Scientist: A phenylalanine in one of the target's loops is ringed by antibody side chains. The target is the Sushi domain of rat zona pellucida sperm-binding protein 3 receptor, and the binder is an antibody Fv, with each chain numbered sequentially.

The target sequence is: NGCIDIPDISYASWDGNRFPLENTAVFEIGTKLKYRCKPGYRANVHDVQIVTCQENLTWSSPSGCER

The starting Fv is: VH: EVQLVESGGGLVQPGGSLRLSCAASGFTLKNYNMNWVRQAPGKGLEWVGEITMKVFGSTTHYAESVKGRFTISRDDSKNSLYLQMNSLKTEDTAVYYCARLGTSNSLIYDENWNEDPWGQGTTVTVSS VL: DIVMTQTPLSLSVTPGQPASISCKSSQSLLDENGVNYLNWVLQKPGQSPQRLIYEASIRDSGVPDRFSGSGSGTDFTLKISRVEAEDVGVYYCMQDLGLITFGQGTKLEIK

In silico complex, binder last:
């Protein structure tokens, strides 16, 4: 069991996007995904921009990007 | 402590086959795309091919010079990467490296996500 | 394939003097995220390659600040402000926007 697919985060993009995800991509609990803010937007926090697959099989809330 | 160790190199006649292994330690192989790169004696680095991580379908891509003859596979349960080389030619003589490349663009984040480790290399000599 | 062309292919430098290596790609390495997918890799004599710089300009941990990368799109430069004996080896530019390709390499020697 795990989180299904990657979340859609406003004003952000995902590294590795030149590779299509497998049709039903499954990420194990504890997996961290890294995103970048799109040009013209900045991260709301200083740290690395990540979401984590939580034990309830949902992605954690991103700190996100803003103008 | 991130480490890649290649093995399986040796002397082989043209037309022969070899299987190279790459053992990974200090990181979880399944979270990364992996690469083979070779270097002929006295020459530069030449990318051989890649295999993507499972969420991208474990898809393989190859340099034209090896396409149809070489096959990359991975066994994430053994934290290992493989290169099957068939129909070997003298121009395949090289040191073969396994490498984790392009990790500044990795989807997955872990403690050593932004490192591009290389193994020490294993030598393949294709000669009569 | 994206072709990477390095100049010069060989460079002989007096210790303490600067060095500059050019890398040109056959197509832009700048993606929609504003990232240049250009890396500089050093292979010291008898050693495996090691990455020095990623995203065109960001030094890896432990890389001395005398190394700097610049450029965007198709034209990139690696500079060493003051060459030291430990800097000898072959320098490669490598792109990872598409299927990975390397430049031909630039051999740096001390004269």

Colleague: That residue is target Phe19, which meets heavy-chain Glu50, Thr52, Phe56 and His61. Nearby, CDR-H3 forms backbone hydrogen bonds with the target strand carrying Lys32 and Lys34, while the light chain reaches target Ser13, Arg18 and Arg36. All these structures and binding effects come from computation, not measurement.

Scientist: Each candidate is built on the best design so far, the reference, and compared with it. What happens with heavy-chain Thr52 to Leu and Val55 to Arg, both in CDR-H2?

Colleague: Computed binding goes down sharply. Leucine keeps the contact with target Phe19. But where the valine nestles among target Leu21, Ala25 and Phe27 and bonds to the Glu22 backbone, arginine retains only Phe27. A long, charged side chain probably suits this nonpolar patch poorly, though either swap could contribute.

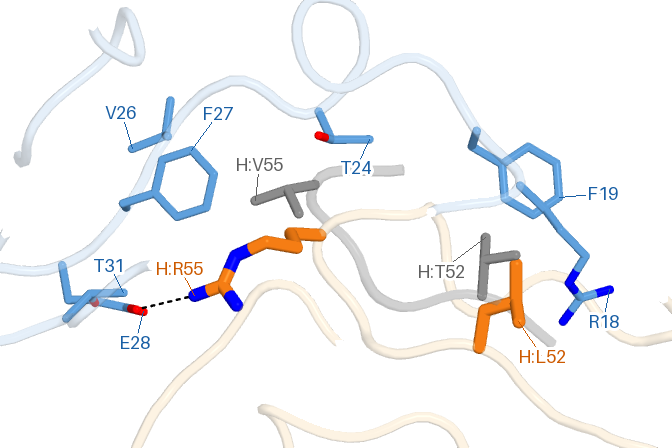
Heavy-chain Val55 to Arg and Thr52 to Leu near target Phe19 and Phe27, with old side chains gray, new ones orange and target residues blue. These views use one predicted model apiece and draw its polar contacts as dashes; the text goes by what most predictions agree on, which may be fewer bonds.

Scientist: What about heavy-chain Gly57 to Pro in CDR-H2 and Leu107 to Tyr in CDR-H3?

Colleague: There is a large drop in computed binding. The leucine sits against target Ile6, Trp14, Phe27 and Leu33, a hydrophobic cluster. Tyrosine keeps only Trp14 of these and reaches toward the loop, hydrogen bonding to target backbone. Those bonds may not repay the lost packing. Proline makes no lasting contact, but could also distort its own loop.

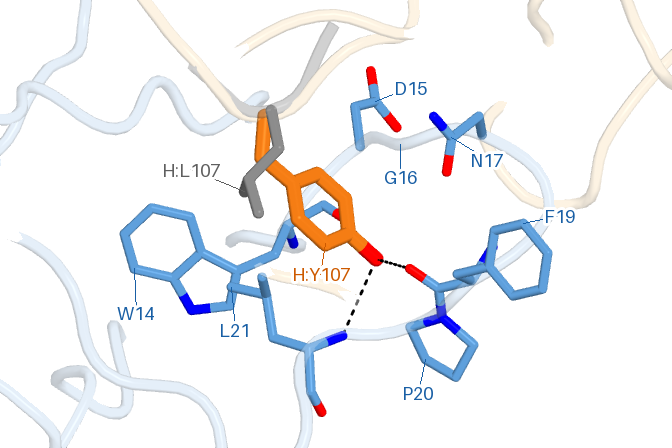
Heavy-chain Leu107 to Tyr, with target Trp14, Phe19 and Leu21.

Scientist: And heavy-chain Thr52 to Arg with light-chain Asp31 to Asn?

Colleague: Computed binding holds about level, so the start remains the reference. Arginine still touches target Phe19 and adds a bond to the Asn17 backbone. Light-chain position 31, in CDR-L1, has no stable contact either way, though nearby residues gain bonds to target Asp15. Meanwhile heavy-chain Val55 loses target Leu21 and Glu22, so gains and losses may cancel.

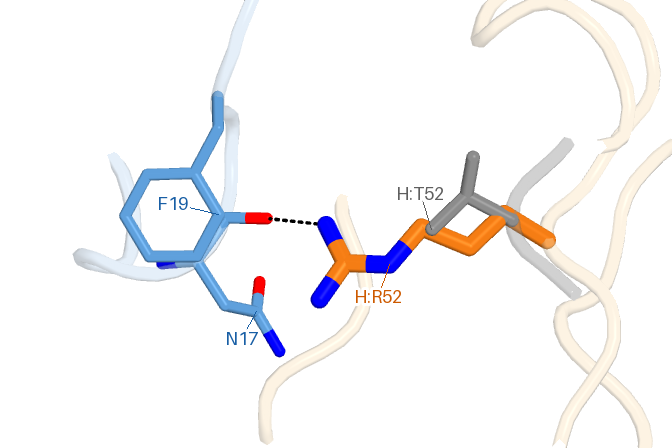
Heavy-chain Thr52 to Arg beside target Asn17 and Phe19.

Scientist: How does heavy-chain Leu107 to Lys fare alongside light-chain Leu97 to Tyr?

Colleague: Computed binding falls a long way. Lysine bonds to target backbone but gives up Ile6, Phe27 and Leu33, again suggesting that polar bonds are a poor exchange for filling that cluster. The tyrosine, in CDR-L3, contacts target Asn17 instead of Arg18, and its share of the drop can't be separated.

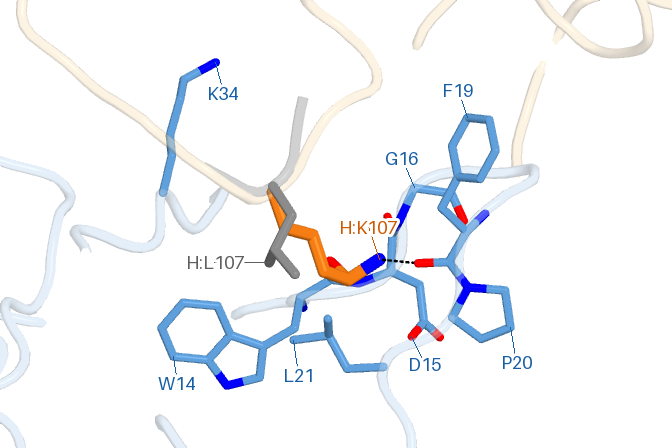
Heavy-chain Leu107 to Lys among target Trp14, Asp15, Phe19 and Leu21.

Scientist: Suppose the swaps are heavy-chain Phe56 to Leu and Thr103 to Gly.

Colleague: Computed binding is essentially unchanged, and neither is kept. The phenylalanine touches target Gly16, Phe19 and Leu21, whereas leucine reaches only Leu21. Heavy-chain position 103 has no firm contact before or after. The ring seems dispensable here, although a new bond from light-chain Gly98 to target Arg18 may compensate.

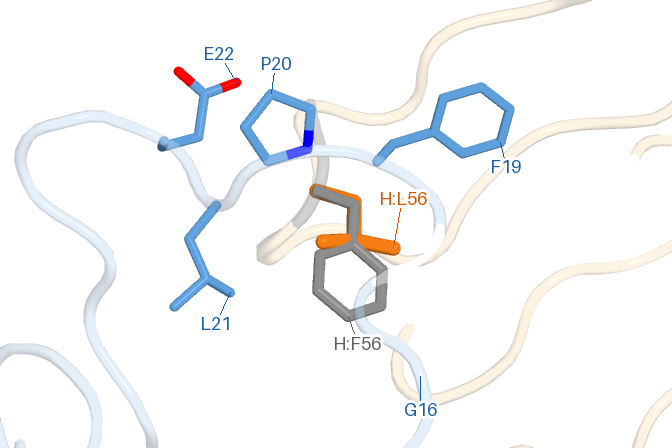
Heavy-chain Phe56 to Leu near target Gly16, Phe19 and Leu21.

Scientist: What of heavy-chain Val55 to Phe with light-chain Asn33 to Leu?

Colleague: That pair lowers computed binding. Of valine's partners, phenylalanine keeps just target Phe27, so being hydrophobic may not suffice if the shape differs. In CDR-L1, leucine exchanges a hydrogen bond to target Ser13 for packing against Ser13, Arg36 and Lys38, which could also cost something.

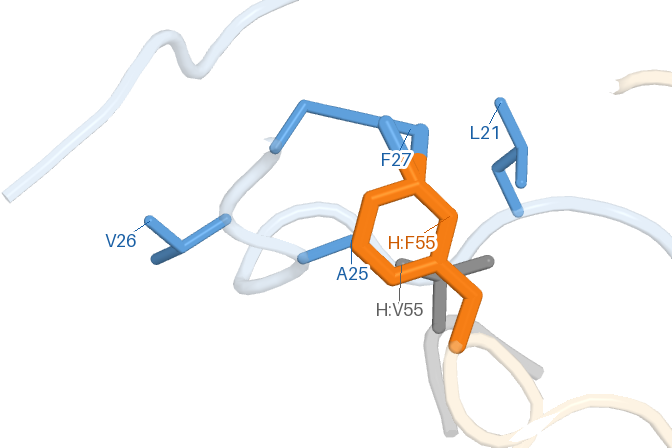
Heavy-chain Val55 to Phe, with target Leu21, Ala25 and Phe27.

Scientist: And heavy-chain Ser104 to Lys with light-chain Leu97 to His?

Colleague: Computed binding hardly moves, so the reference stands. The serine's backbone bond to target Arg36 disappears, and lysine sits near the similarly charged target Lys34. Histidine only grazes target Arg18, where leucine has a backbone bond. These changes look unfavorable, so the contacts don't explain the result.

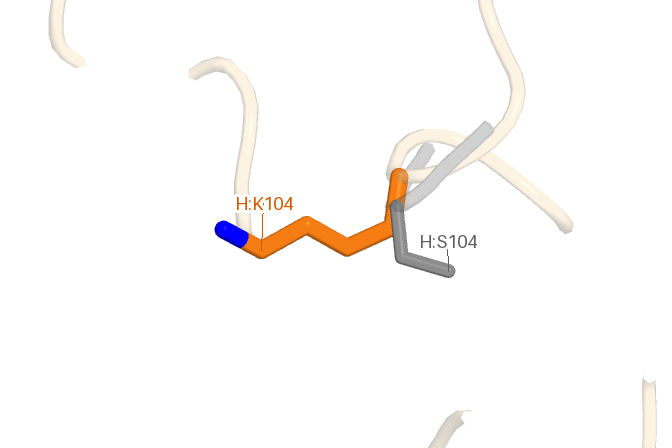
Heavy-chain Ser104 to Lys, with no target residue close enough to draw.

Scientist: What do heavy-chain Val55 to Leu and Tyr109 to Met do?

Colleague: They send computed binding steeply down. Leucine keeps target Glu22 and Phe27 but loses Leu21 and Ala25. The CDR-H3 tyrosine lies across target Lys32, Lys34, Val48 and Ile50; methionine preserves its backbone bond to Lys32 but misses Val48. Both replacements are nonpolar, which points to shape mattering at one or both positions.

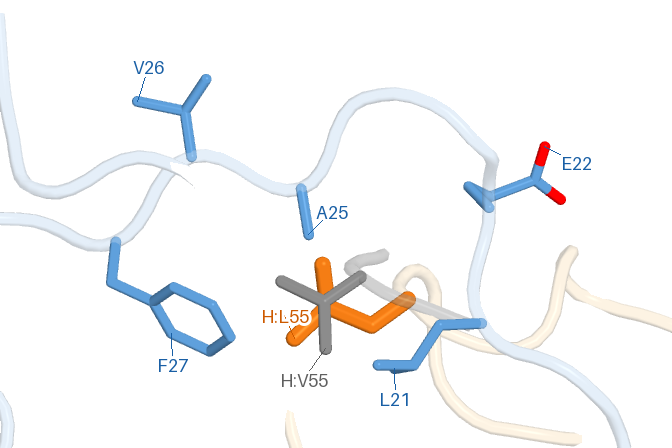
Heavy-chain Val55 to Leu beside target Leu21, Glu22, Ala25 and Phe27.

Scientist: How about heavy-chain Lys54 to His with Leu107 to Trp?

Colleague: Computed binding goes down. Heavy-chain position 54, in CDR-H2, merely brushes target Glu22 with either residue. Tryptophan retains target Ile6 and Trp14 but loses Phe27 and Leu33, and heavy-chain Ser104 loses its bond to target Arg36. The broad ring probably cannot settle where leucine does.

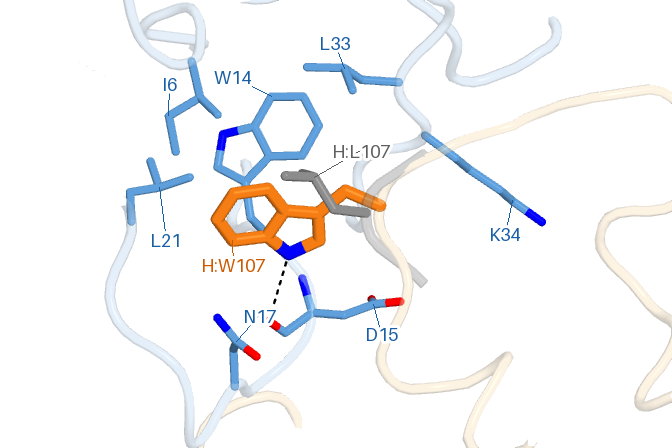
Heavy-chain Leu107 to Trp among target Ile6, Trp14, Asp15 and Leu33.

Scientist: What comes of heavy-chain Phe56 to Tyr and Ser104 to Tyr?

Colleague: Computed binding goes up, and this candidate becomes the reference. Heavy-chain Tyr56 keeps target Phe19 and Leu21 while losing Gly16. Heavy-chain Tyr104 trades the backbone bond to target Arg36 for packing against Gly16, Arg18 and Phe19. A ring covering more of that loop than serine can is a plausible cause, but the swaps arrive together.

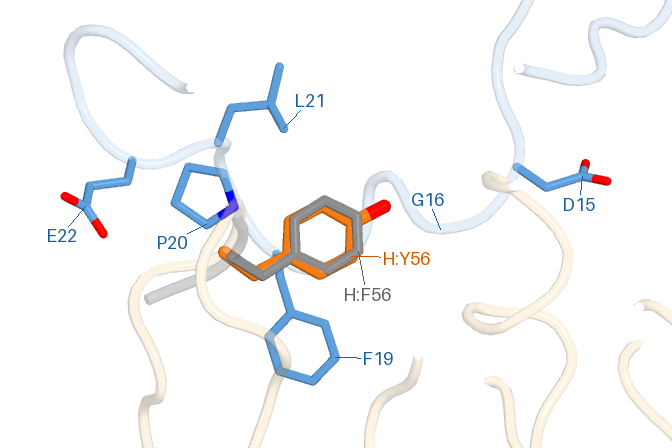
Heavy-chain Phe56 to Tyr near target Gly16, Phe19 and Leu21.

Scientist: From there, what about heavy-chain Tyr109 to Gln and light-chain Val35 to Trp?

Colleague: The result is lower computed binding. Glutamine keeps the backbone bond to target Lys32, but its packing shrinks to Ile50 alone. Tyrosine's flat ring likely offers a better surface for the lysines' carbon chains. In CDR-L1, tryptophan rests against target Arg36 as valine does, though its bulk might matter too.

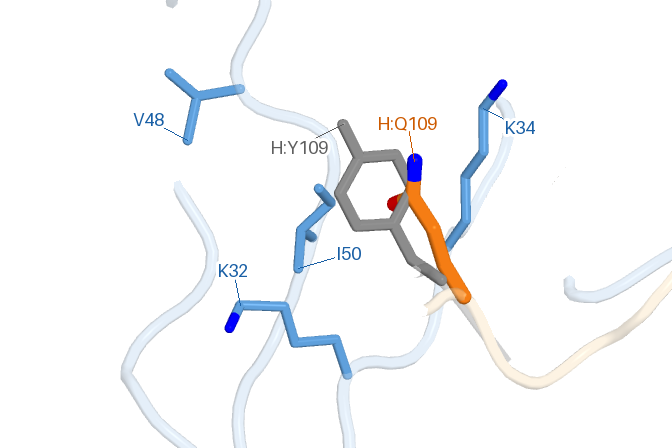
Heavy-chain Tyr109 to Gln, with target Lys32, Lys34, Val48 and Ile50.

Scientist: And heavy-chain Tyr56 to Leu with Tyr104 to Ser?

Colleague: Computed binding declines, so both tyrosines stay. Leucine loses target Phe19, and serine gives up Gly16, Arg18 and Phe19. Heavy-chain Val55 also loses its bond to target Glu22. Since the earlier candidate with heavy-chain Leu56 roughly matches the start, I suspect the loss of heavy-chain Tyr104 matters more.

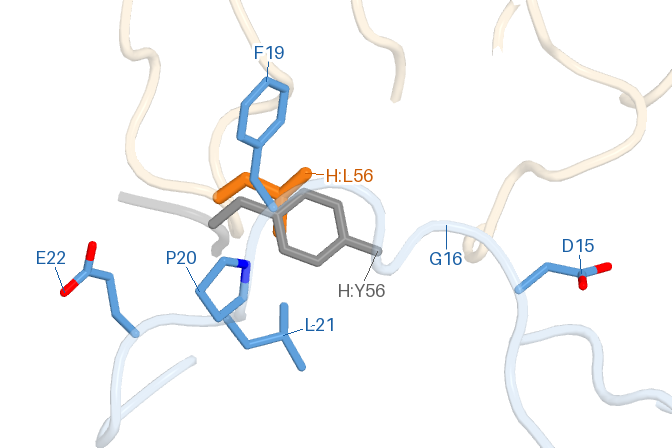
Heavy-chain Tyr56 to Leu beside target Phe19 and Leu21.

Scientist: What happens with heavy-chain Ser106 to Asn and light-chain Leu97 to Gly?

Colleague: Computed binding rises, and both swaps enter the reference. The CDR-H3 serine's bond, here to target Asp15, gives way to a backbone bond with Lys34. Light-chain position 97 only skims target Arg18 either way. Heavy-chain Tyr104 gains backbone bonds to target Lys34 and Arg36, and heavy-chain Tyr56 bonds to target Gly16, although heavy-chain Glu50 leaves target Phe19. The loops may be seated better overall.

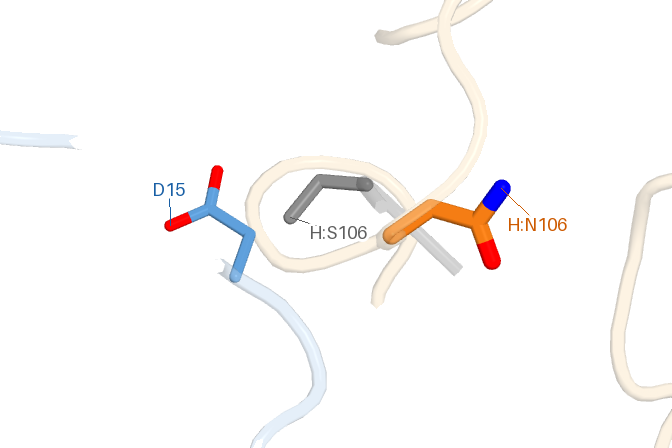
Heavy-chain Ser106 to Asn near target Asp15.

Scientist: How do heavy-chain Asn31 to Asp and light-chain Gly98 to Asp fare?

Colleague: They bring computed binding down. Neither aspartate, in CDR-H1 or CDR-L3, holds a target contact, and the glycine's faint touch on target Arg18 goes. The effect may be indirect: heavy-chain Tyr104 and Asn105 lose backbone bonds, and light-chain Glu55 ends up near target Asp15, another negative charge.

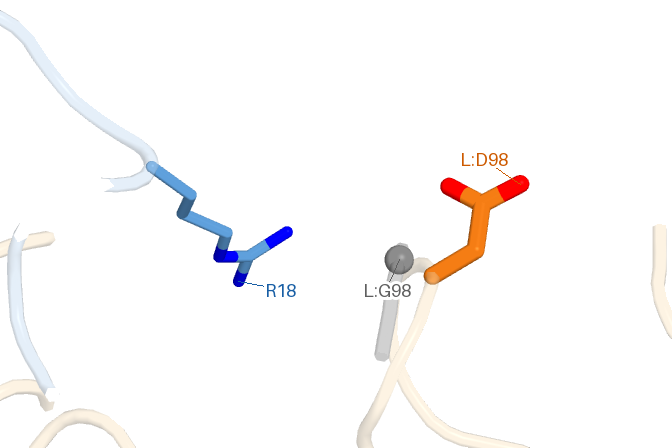
Light-chain Gly98 to Asp, with target Arg18.

Scientist: What about heavy-chain Asn105 to Ser and Asn106 to Asp?

Colleague: Computed binding drops, leaving the reference in place. The asparagines hydrogen bond to target Gly16 and Lys34 respectively, while their replacements make only glancing contact. Even aspartate forms no salt bridge with that lysine. Heavy-chain Glu50 and His61 gain contact with target Phe19, apparently too little to compensate.

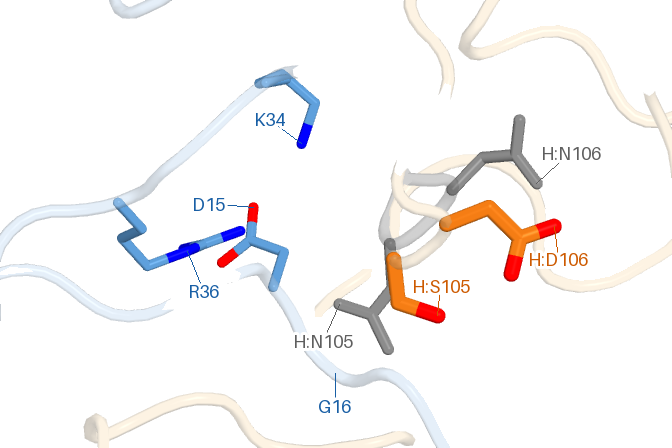
Heavy-chain Asn105 to Ser and Asn106 to Asp near target Asp15, Gly16, Lys34 and Arg36.

Scientist: And heavy-chain Thr52 to Arg with Tyr56 to Phe?

Colleague: Computed binding goes up, and both are kept. Each position still touches target Phe19, though removing the hydroxyl costs a bond to target Gly16. Heavy-chain Asn105 gains contact with target Asp15 and bonds to Arg18, while CDR-H3 loses backbone bonds to target Gly16 and Lys34 and some packing with Phe27. The earlier candidate with this arginine is level with its reference, so the gain may depend on the surrounding swaps.

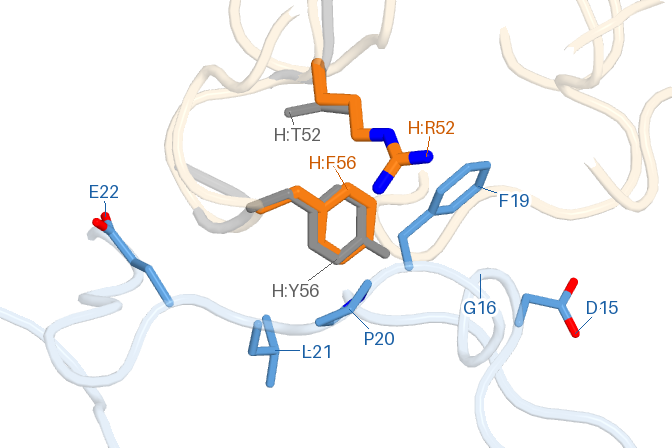
Heavy-chain Tyr56 to Phe and Thr52 to Arg beside target Gly16, Phe19 and Leu21.

Scientist: Which design comes out best overall?

Colleague: That one, with computed binding far above the start and a confidently predicted interface. It carries heavy-chain Thr52 to Arg, Ser104 to Tyr and Ser106 to Asn, plus light-chain Leu97 to Gly.

Its sequence is: VH: EVQLVESGGGLVQPGGSLRLSCAASGFTLKNYNMNWVRQAPGKGLEWVGEIRMKVFGSTTHYAESVKGRFTISRDDSKNSLYLQMNSLKTEDTAVYYCARLGTYNNLIYDENWNEDPWGQGTTVTVSS VL: DIVMTQTPLSLSVTPGQPASISCKSSQSLLDENGVNYLNWVLQKPGQSPQRLIYEASIRDSGVPDRFSGSGSGTDFTLKISRVEAEDVGVYYCMQDGGLITFGQGTKLEIK

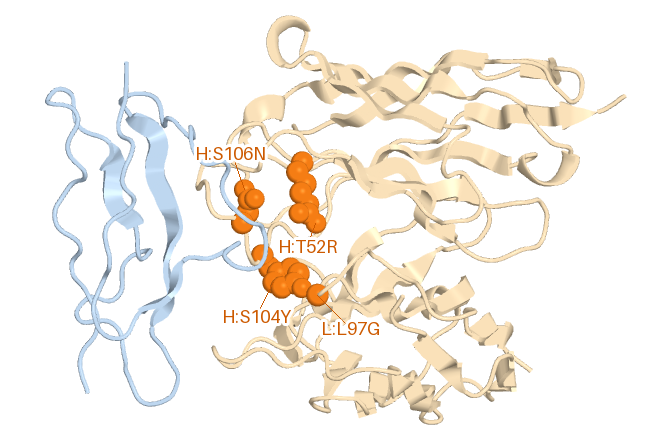
The whole final complex, target pale blue and binder pale orange, with side chains that differ from the start as orange spheres.

Scientist: So what does this target want from a binder?

Colleague: The predictions favor closely fitting nonpolar side chains supported by backbone hydrogen bonds. That means heavy-chain Leu107 against target Ile6, Trp14, Phe27 and Leu33; compact heavy-chain Val55 against target Leu21, Ala25 and Phe27; and aromatic heavy-chain Tyr109 across target Lys32, Lys34, Val48 and Ile50.

Around those, they favor heavy-chain Arg52 and Phe56 beside target Phe19, heavy-chain Tyr104 followed by asparagines at 105 and 106, and light-chain Gly97. These swaps come in pairs, so individual credit is uncertain. The best model also has salt bridges from heavy-chain Lys30 to target Glu28, and from light-chain Glu55 and Asp96 to target Arg36 and Arg18 respectively.

The predictions argue against larger or charged residues at heavy-chain 55 and 107, removing the ring at heavy-chain 109, and adding aspartates simply because a positive target residue lies nearby.